# A nanobody against the strands of Shewanella RuvC

The target is the crossover junction endodeoxyribonuclease RuvC from Shewanella sp.: MAIILGVDPGSRITGYGVIQCLGRQQLYLGSGCIRTSGEDLPLRLKQIFDGISEIIRQYQPDEFAIERVFLAKNADSALKLGQARGAAIVAATVANLPVAEYSATQIKNAVVGTGRAKKEQVQHMIQQLLKLPAAPQADAADALGVAVCHYHTNQSLVALSGRATTRTYGRYR

The starting binder is a nanobody of 113 residues: QVQLQESGGGLVQAGGSLRLSCAASGNTDSIKAMGWYRQAPGKEREFVAAINWLGSTLYADSVKGRFTISRDNAKNTVYLQMNSLKPEDTAVYYCASMNLGYWGQGTQVTVSS

Folding the sequences together gives this model.
């Protein structure tokens, strides 16, 4: 039974979502956002690192999953996103967690059943799948989607082999 | 630090019912989910049921439809209602704080045929 921390990185708002998994079932543990403040980029990156480190301490996850960088609208946004993502990954690595990465398409496919889904469809499905009384904040919902994607990828591999040792041809990338 | 105290175990005939209780004390605000595990003689400890702070639940396949987990937030207490008990349900039942890894002392449930 594994606890999965999913992360939706962002320089100003980083979303997180935590689920506990058993067989084909998932239990919501918590979600939220790490909001950075101030103008100083090094201090904002430290806020992300410290925030993720605190979430890891609170929930003691076994696994960490993060959304792979998608090409941003401009180079400055892409760099800032990469830096925020790096701060979150380092927090997980310092805590000796295995790090998995998933594309937006993989997350959408795992949660809704199509990689062409809109973000709102993913967020709605997360609310229903995890039995949440209200929709979580968008970045938190996206982070829960990352965690659910990770769970489904690992669960399929375990179900097929009895061990997480093989990939289904062309599907788990 | 969290302390967990189980109660409600005992001997019951097959087809009967029992209700287990688990009271949590200490730093209970850190608990995000609580659950029940069981261990039969000579077997490994296995998951039974869990409930999160929002009331969402998980069940092992072997107990679905027969067992119901619930919680009383005001009392920091989790209950396991066990109906249609079978001899295979005979075990020591342990309460756990799922996200923190604290365990109770366990309570014996014995189901006679």
């Amino acid at each position: 039974m594994a606890i999965i921390l999913g992360v939706d990185p962002g320089s100003r708002i980083t979303g997180y979502g935590v689920i506990q998994c058993l067989g084909r079932q998932q239990l919501y543990l918590g979600s939220g956002c790490i909001r950075t403040s101030g103008e100083d980029l090094p201090l904002r990156l430290k806020q992300i690192f410290d925030g993720i480190s605190e979430i890891i301490r609170q929930y003691q996850p076994d696994e960490f999953a993060i959304e792979r960088v998608f090409l941003a609208k401009n180079a400055d946004s892409a760099l800032k996103l990469g830096q925020a993502r790096g701060a979150a990954i380092v927090a997980a690595t310092v805590a000796n967690l295995p790090v998995a990465e998933y594309s937006a398409t993989q997350i959408k496919n795992a949660v809704v059943g199509t990689g062409r889904a809109k973000k709102e469809q993913v967020q709605h499905m997360i609310q229903q799948l995890l039995k949440l009384p209200a929709a979580p904040q968008a970045d938190a919902a996206d982070a829960l989607g990352v965690a659910v994607c990770h769970y489904h990828t690992n669960q399929s591999l375990v179900a097929l082999s009895g061990r997480a040792t093989t990939r289904t041809y062309g599907r788990y990338r | 630090q969290v302390q967990l105290q189980e109660s409600g175990g005992g001997l019951v005939q097959a087809g009967g019912s029992l209700r287990l209780s688990c009271a949590a004390s200490g730093n209970t605000d850190s608990i995000k989910a609580m659950g029940w595990y069981r261990q039969a003689p000579g077997k490994e400890r296995e998951f039974v049921a869990a409930i999160n702070w929002l009331g969402s639940t998980l069940y092992a396949d072997s107990v679905k439809g027969r067992f119901t987990i619930s919680r009383d937030n005001a009392k920091n207490t989790v209950y396991l209602q066990m109906n249609s008990l079978k001899p295979e349900d005979t075990a020591v039942y342990y309460c756990a704080s799922m996200n923190l890894g604290y365990w109770g002392q366990g309570t014996q449930v014995t189901v006679s045929s």

The site centres on the target's strand residues between Gln20 and Gly30. Around them lie its N-terminus, a helix end and loop from Arg57 to Asp62, and the stretch from Leu130 to Pro133. Numbering is sequential along each chain and follows no antibody scheme.

All structures and effects on binding described here come from computational prediction, not from experiment. Each candidate is made from the best design so far, the template, and compared with it.

## CDR1 and CDR2 at the strands

Compared with the starting template, K32D with N52F is predicted to reduce affinity greatly. In the template, CDR1 Lys32 rests on target Leu29 and Tyr59, while CDR2 Asn52 lies against target Leu27 and hydrogen-bonds to the backbone of Tyr28. The candidate cannot be placed reliably on the target. Phenylalanine has no side-chain group to make that bond, and aspartate lacks lysine's long aliphatic stem, so either substitution could be responsible.

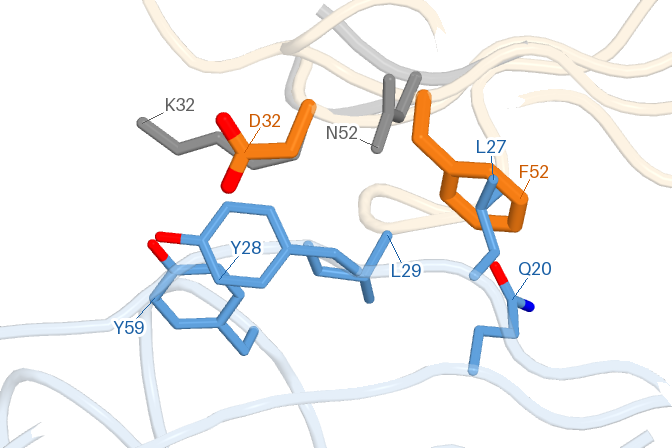
K32D and N52F laid onto the template's pose, with old side chains gray, new ones orange, and target Gln20, Leu27, Tyr28, Leu29 and Tyr59 blue. Here and below, any dashes link polar atoms that lie close in one sampled model; the text goes by what most predictions agree on, which may be fewer bonds.

For the candidate with I51L and S56N, both in CDR2, predicted binding strength persists. Position 51 makes no lasting contact with either side chain. Binder Ser56 only grazes target Leu27, Leu130 and Lys131, whereas Asn56 hydrogen-bonds to the Leu130 backbone and leans on Lys131. The new bond may simply replace one to water, and neither substitution is kept.

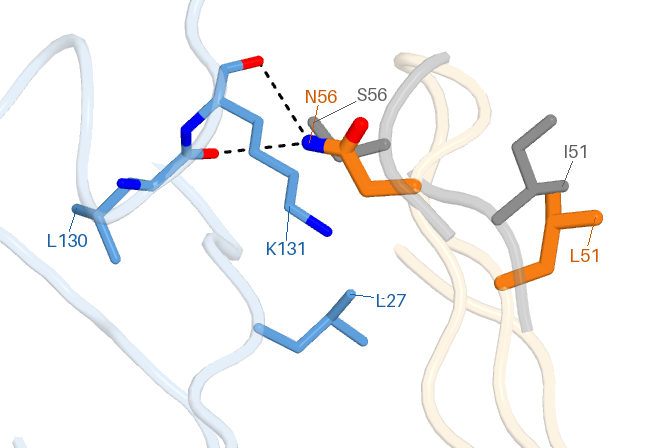
I51L and S56N, with target Leu27, Leu130 and Lys131.

## The CDR3 flank and a backbone bond from CDR2

The modelled interaction of the L100R candidate keeps the strength of the template. In CDR3, Leu100 brushes target Gln58 and Gln60, while Arg100 forms a salt bridge with target Asp62. Elsewhere, binder Trp53 loses its packing against target Tyr28, which may cancel the benefit. The template is unchanged.

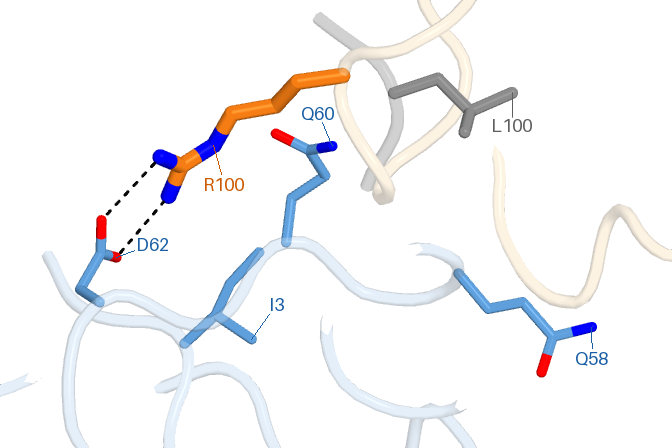
L100R, with target Ile3, Gln58, Gln60 and Asp62.

Within the binder, Y59F and N99W together sharply decrease predicted affinity. In the template, binder Tyr59 in CDR2 makes a backbone hydrogen bond to target Gln25, and CDR3 Asn99 sits lightly against target Leu29, Gln58, Tyr59 and Gln60. The candidate has no dependable binding pose, so there are no new contacts to read.

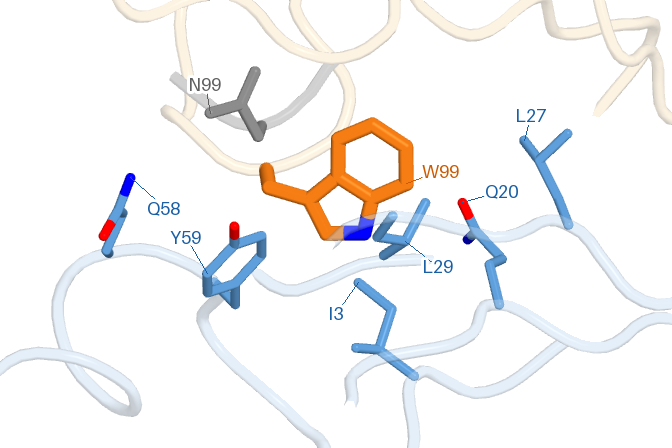
N99W, with target residues including Leu29, Gln58 and Tyr59.

For Y59F alone, the predicted outcome is essentially no change in affinity. Binder Phe59 retains the backbone bond to target Gln25, which needs no ring hydroxyl. This points to N99W as the likely cause of the previous loss, perhaps because an indole is too bulky beside the target's helix end. The template keeps its tyrosine.

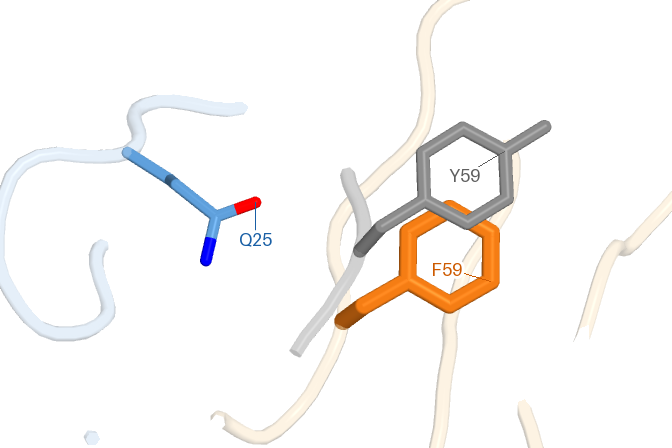
Y59F, with target Gln25.

When introduced into CDR3, G101R improves predicted binding. Binder Gly101 has no consistent target contact, and Arg101 comes close to target Arg57. Like charges should repel, so the contacts do not explain the gain. G101R joins the template.

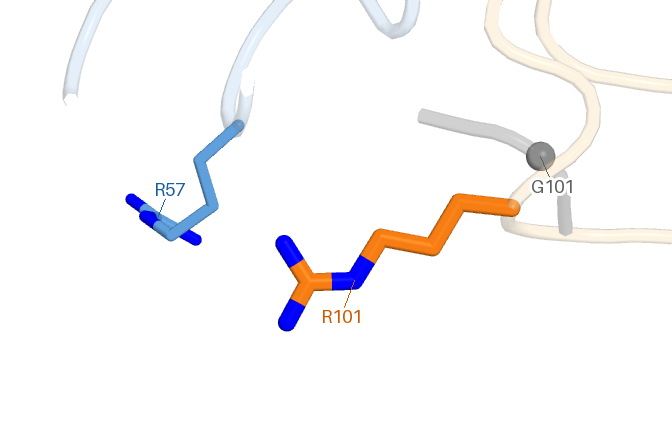
G101R beside target Arg57, with the old binder laid onto the new pose.

## The strand face and the Asp62 loop

A50R, compared with this template, is predicted to reduce affinity severely. Ala50 in CDR2 just reaches target Gln20 and Leu27, and with arginine there no convincing complex emerges. A long, charged side chain probably cannot fit where a methyl group faces the strands.

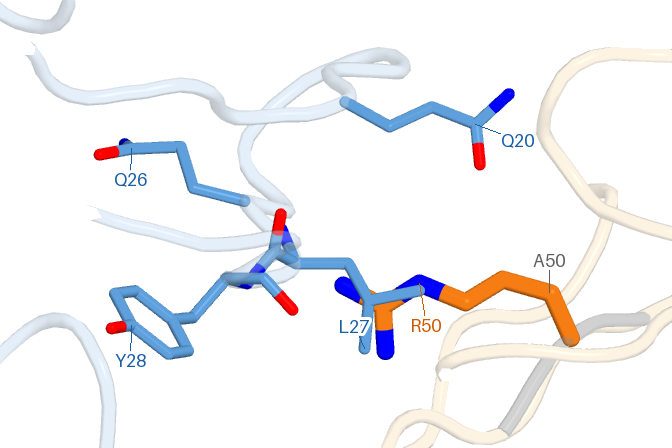
A50R laid onto the template's pose, with target Gln20, Gln26, Leu27 and Tyr28.

For L100R, now next to binder Arg101, the computed strength of binding grows. Leu100 has no stable contact in this template, whereas Arg100 forms the salt bridge to target Asp62 and hydrogen-bonds to the backbone of target Gln60. The additional bond, with no packing lost elsewhere, may be why a previously neutral substitution helps in this background. L100R is carried forward.

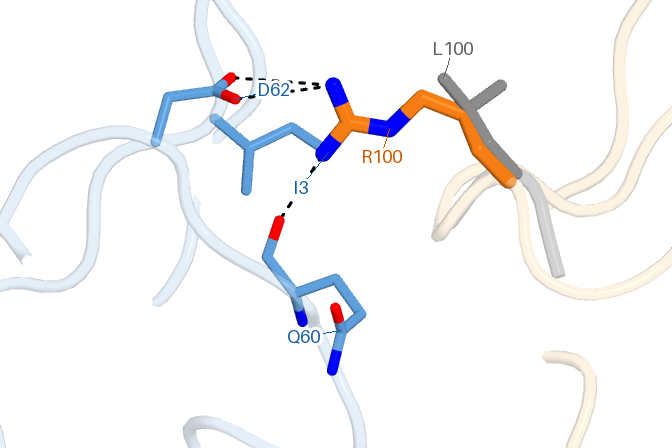
L100R, with target Ile3, Gln60 and Asp62.

## Along the strand from Gln25 to Leu29

The predicted interaction of the L58H candidate loses much strength against the template. Leu58 in CDR2 nestles among target Gln20, Leu22, Gln25 and Leu27, and with histidine the binder's placement becomes uncertain. A polar imidazole is presumably a poor match for a patch built from two leucines and the stems of two glutamines.

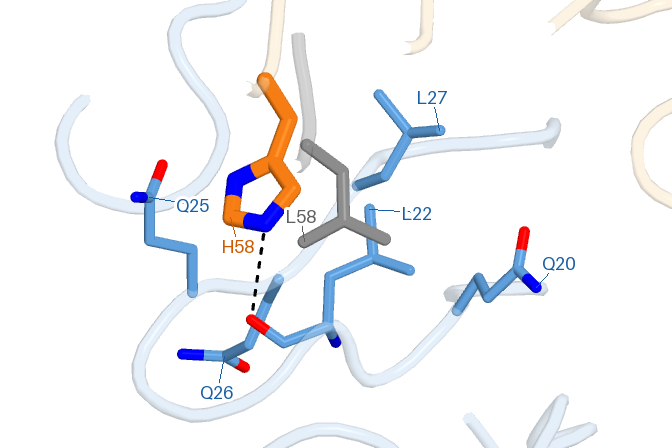
L58H, with target Gln20, Leu22, Gln25, Gln26 and Leu27.

Within the binder, combining T57P with L58H also decreases predicted affinity greatly. Binder Thr57 skims target Leu27, and Pro57 loses that contact. Here His58 does settle against target Leu22, Gln25 and Leu27, but misses Gln20, while binder Arg100 moves its hydrogen bond from the backbone of target Gln60 to that of Met1. Histidine alone is already costly, so proline's share is unclear.

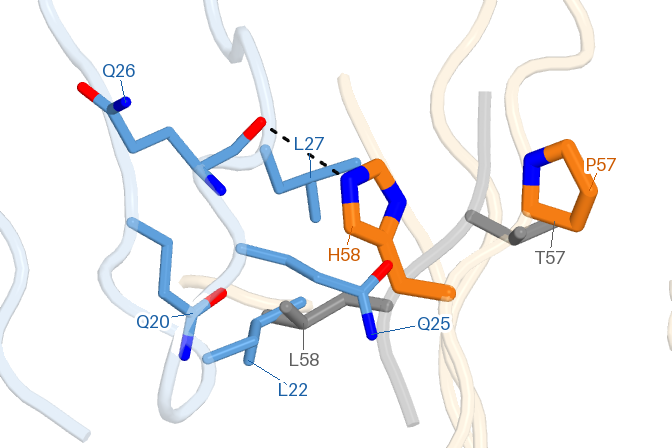
T57P and L58H, with target Gln20, Leu22, Gln25, Gln26 and Leu27.

For Y59V, the prediction is no appreciable change in affinity. Binder Val59 holds the same backbone bond to target Gln25 as tyrosine, and binder Leu58 adds a contact with target Gln26. Even the aromatic ring seems dispensable, but the substitution is not adopted.

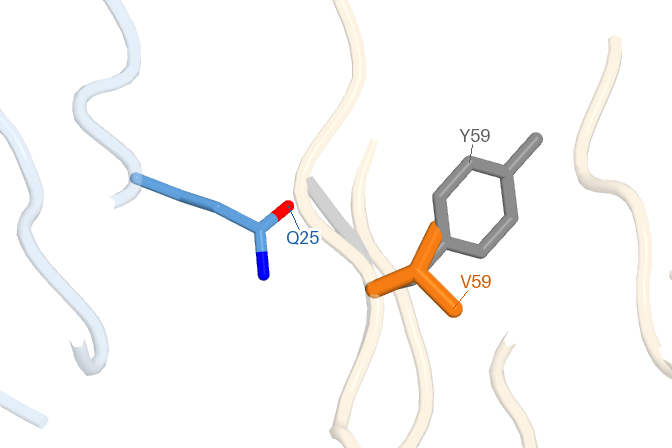
Y59V, with target Gln25.

When introduced into the template, T57Y impairs predicted binding. Binder Tyr57, like threonine, makes only glancing contact with target Leu27, so the contacts offer no explanation. One possibility is that a β-branched threonine better supports the local backbone.

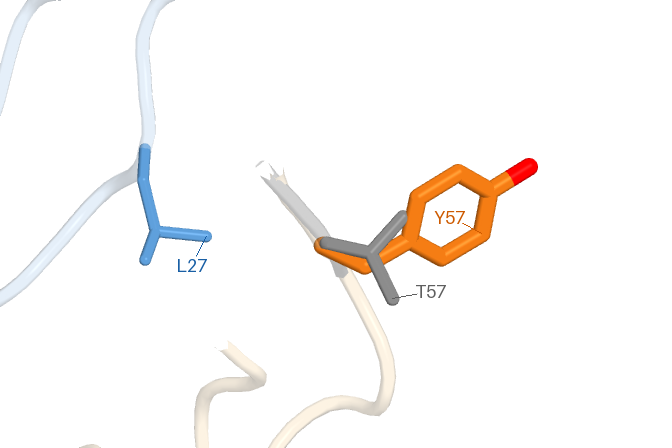
T57Y, with target Leu27.

L58I with M98V, compared with the template, is predicted to enhance affinity. Binder Ile58 keeps leucine's contacts with target Gln20, Gln25 and Leu27 but gives up Leu22. In CDR3, Met98 only brushes target Ile3, Gln20 and Leu29 in this template, whereas Val98 sits firmly against Gln20 and Leu29. Compact, β-branched side chains may fit these strands with less freedom to lose on binding. Neither substitution is tested alone, and both enter the template.

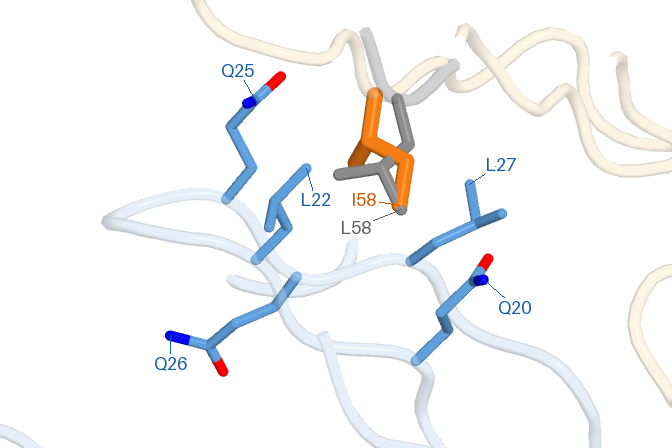
L58I, with target Gln20, Leu22, Gln25, Gln26 and Leu27.

For the I58D candidate, expected binding strength shrinks drastically. Binder Ile58 covers target Gln20, Gln25 and Leu27, and aspartate leaves no trustworthy pose. Burying a carboxylate there without a positive partner is probably expensive. Like the histidine result, this suggests that the position needs a nonpolar side chain.

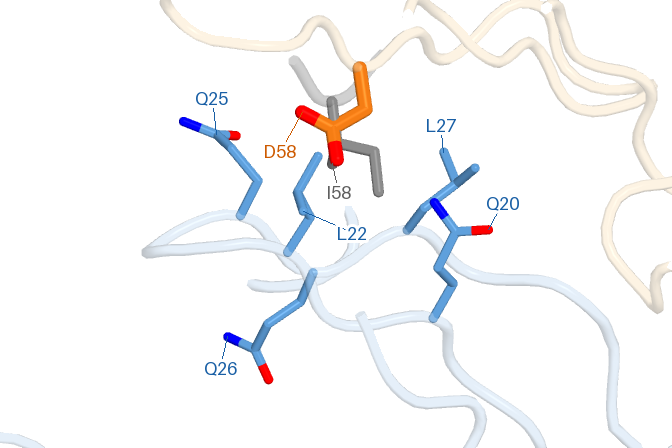
I58D, with target Gln20, Leu22, Gln25, Gln26 and Leu27.

The modelled interaction of the Y59K candidate stays about as strong as the template's. Binder Lys59 preserves the backbone bond to target Gln25. Aromatic, branched and charged side chains all serve here, as one would expect of a main-chain contact. Tyrosine stays.

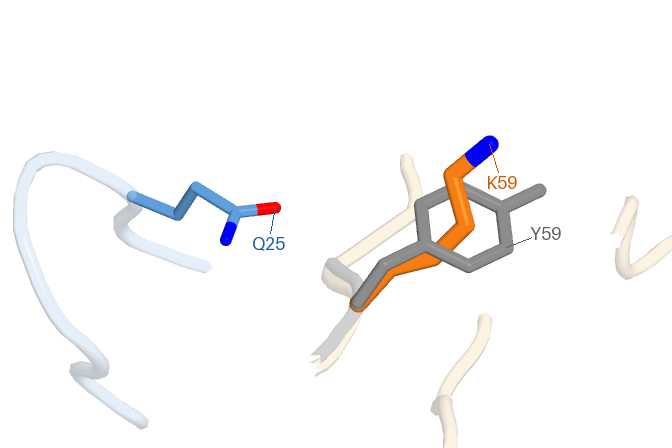
Y59K, with target Gln25.

Within the binder, A33L with S56G leaves predicted affinity about the same. In CDR1, Ala33 scarcely reaches target Leu29, while Leu33 presses against target Leu29 and Tyr59. Binder Gly56 loses serine's light contacts with target Leu130 and Lys131, retaining only the one with Leu27. Binder Ile58 gains target Cys21 and Leu22, but framework Tyr37 loses target Met1. These gains and losses may balance, and the pair is not kept.

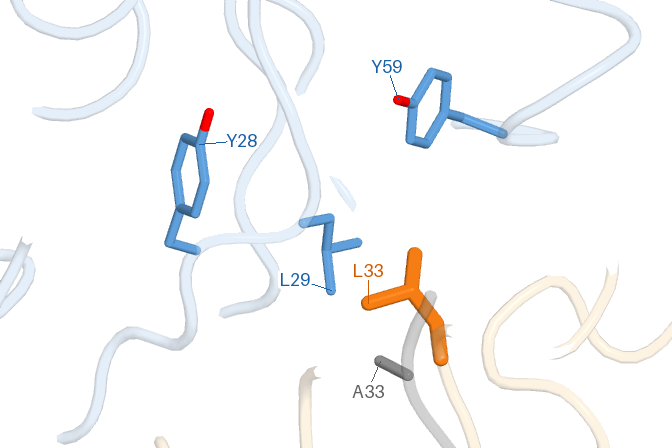
A33L, with target Tyr28, Leu29 and Tyr59.

## The whole interface

The best design carries L58I, M98V, L100R and G101R, and is predicted to bind far better than the starting nanobody, with a confidently modelled interface.

Its sequence is: QVQLQESGGGLVQAGGSLRLSCAASGNTDSIKAMGWYRQAPGKEREFVAAINWLGSTIYADSVKGRFTISRDNAKNTVYLQMNSLKPEDTAVYYCASVNRRYWGQGTQVTVSS

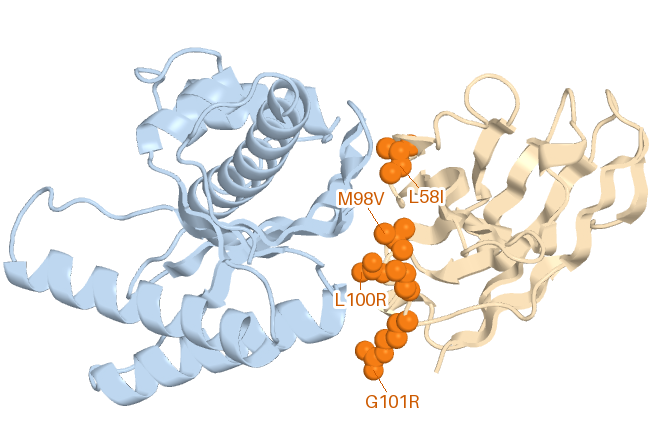
The final complex, with the target pale blue, the binder pale orange and the side chains that differ from the start as orange spheres.

The predictions favor a largely nonpolar cover over the target's strands, secured by hydrogen bonds involving backbone groups. In CDR2, Asn52 lies on target Leu27 and bonds to the Tyr28 backbone, Trp53 covers target Tyr28 and Leu29, and Leu54 meets target Tyr28 and Pro133. Framework Tyr37 and Phe47 both rest on target Met1. None of these is varied alone, so their roles are inferred mainly from contacts.

Over target Gln20, Leu27 and Leu29, the favored pair is aliphatic: isoleucine at binder position 58 with valine at 98. On the flank, the predictions favor arginine at binder position 100, reaching target Asp62 and the Gln60 backbone, in company with Arg101, whose benefit remains unexplained. Binder position 59 accepts varied side chains while keeping its backbone bond.

In the binder, the predictions argue against histidine or aspartate at 58, arginine in place of the small Ala50, tyrosine at 57, the K32D and N52F pair, and probably tryptophan at 99.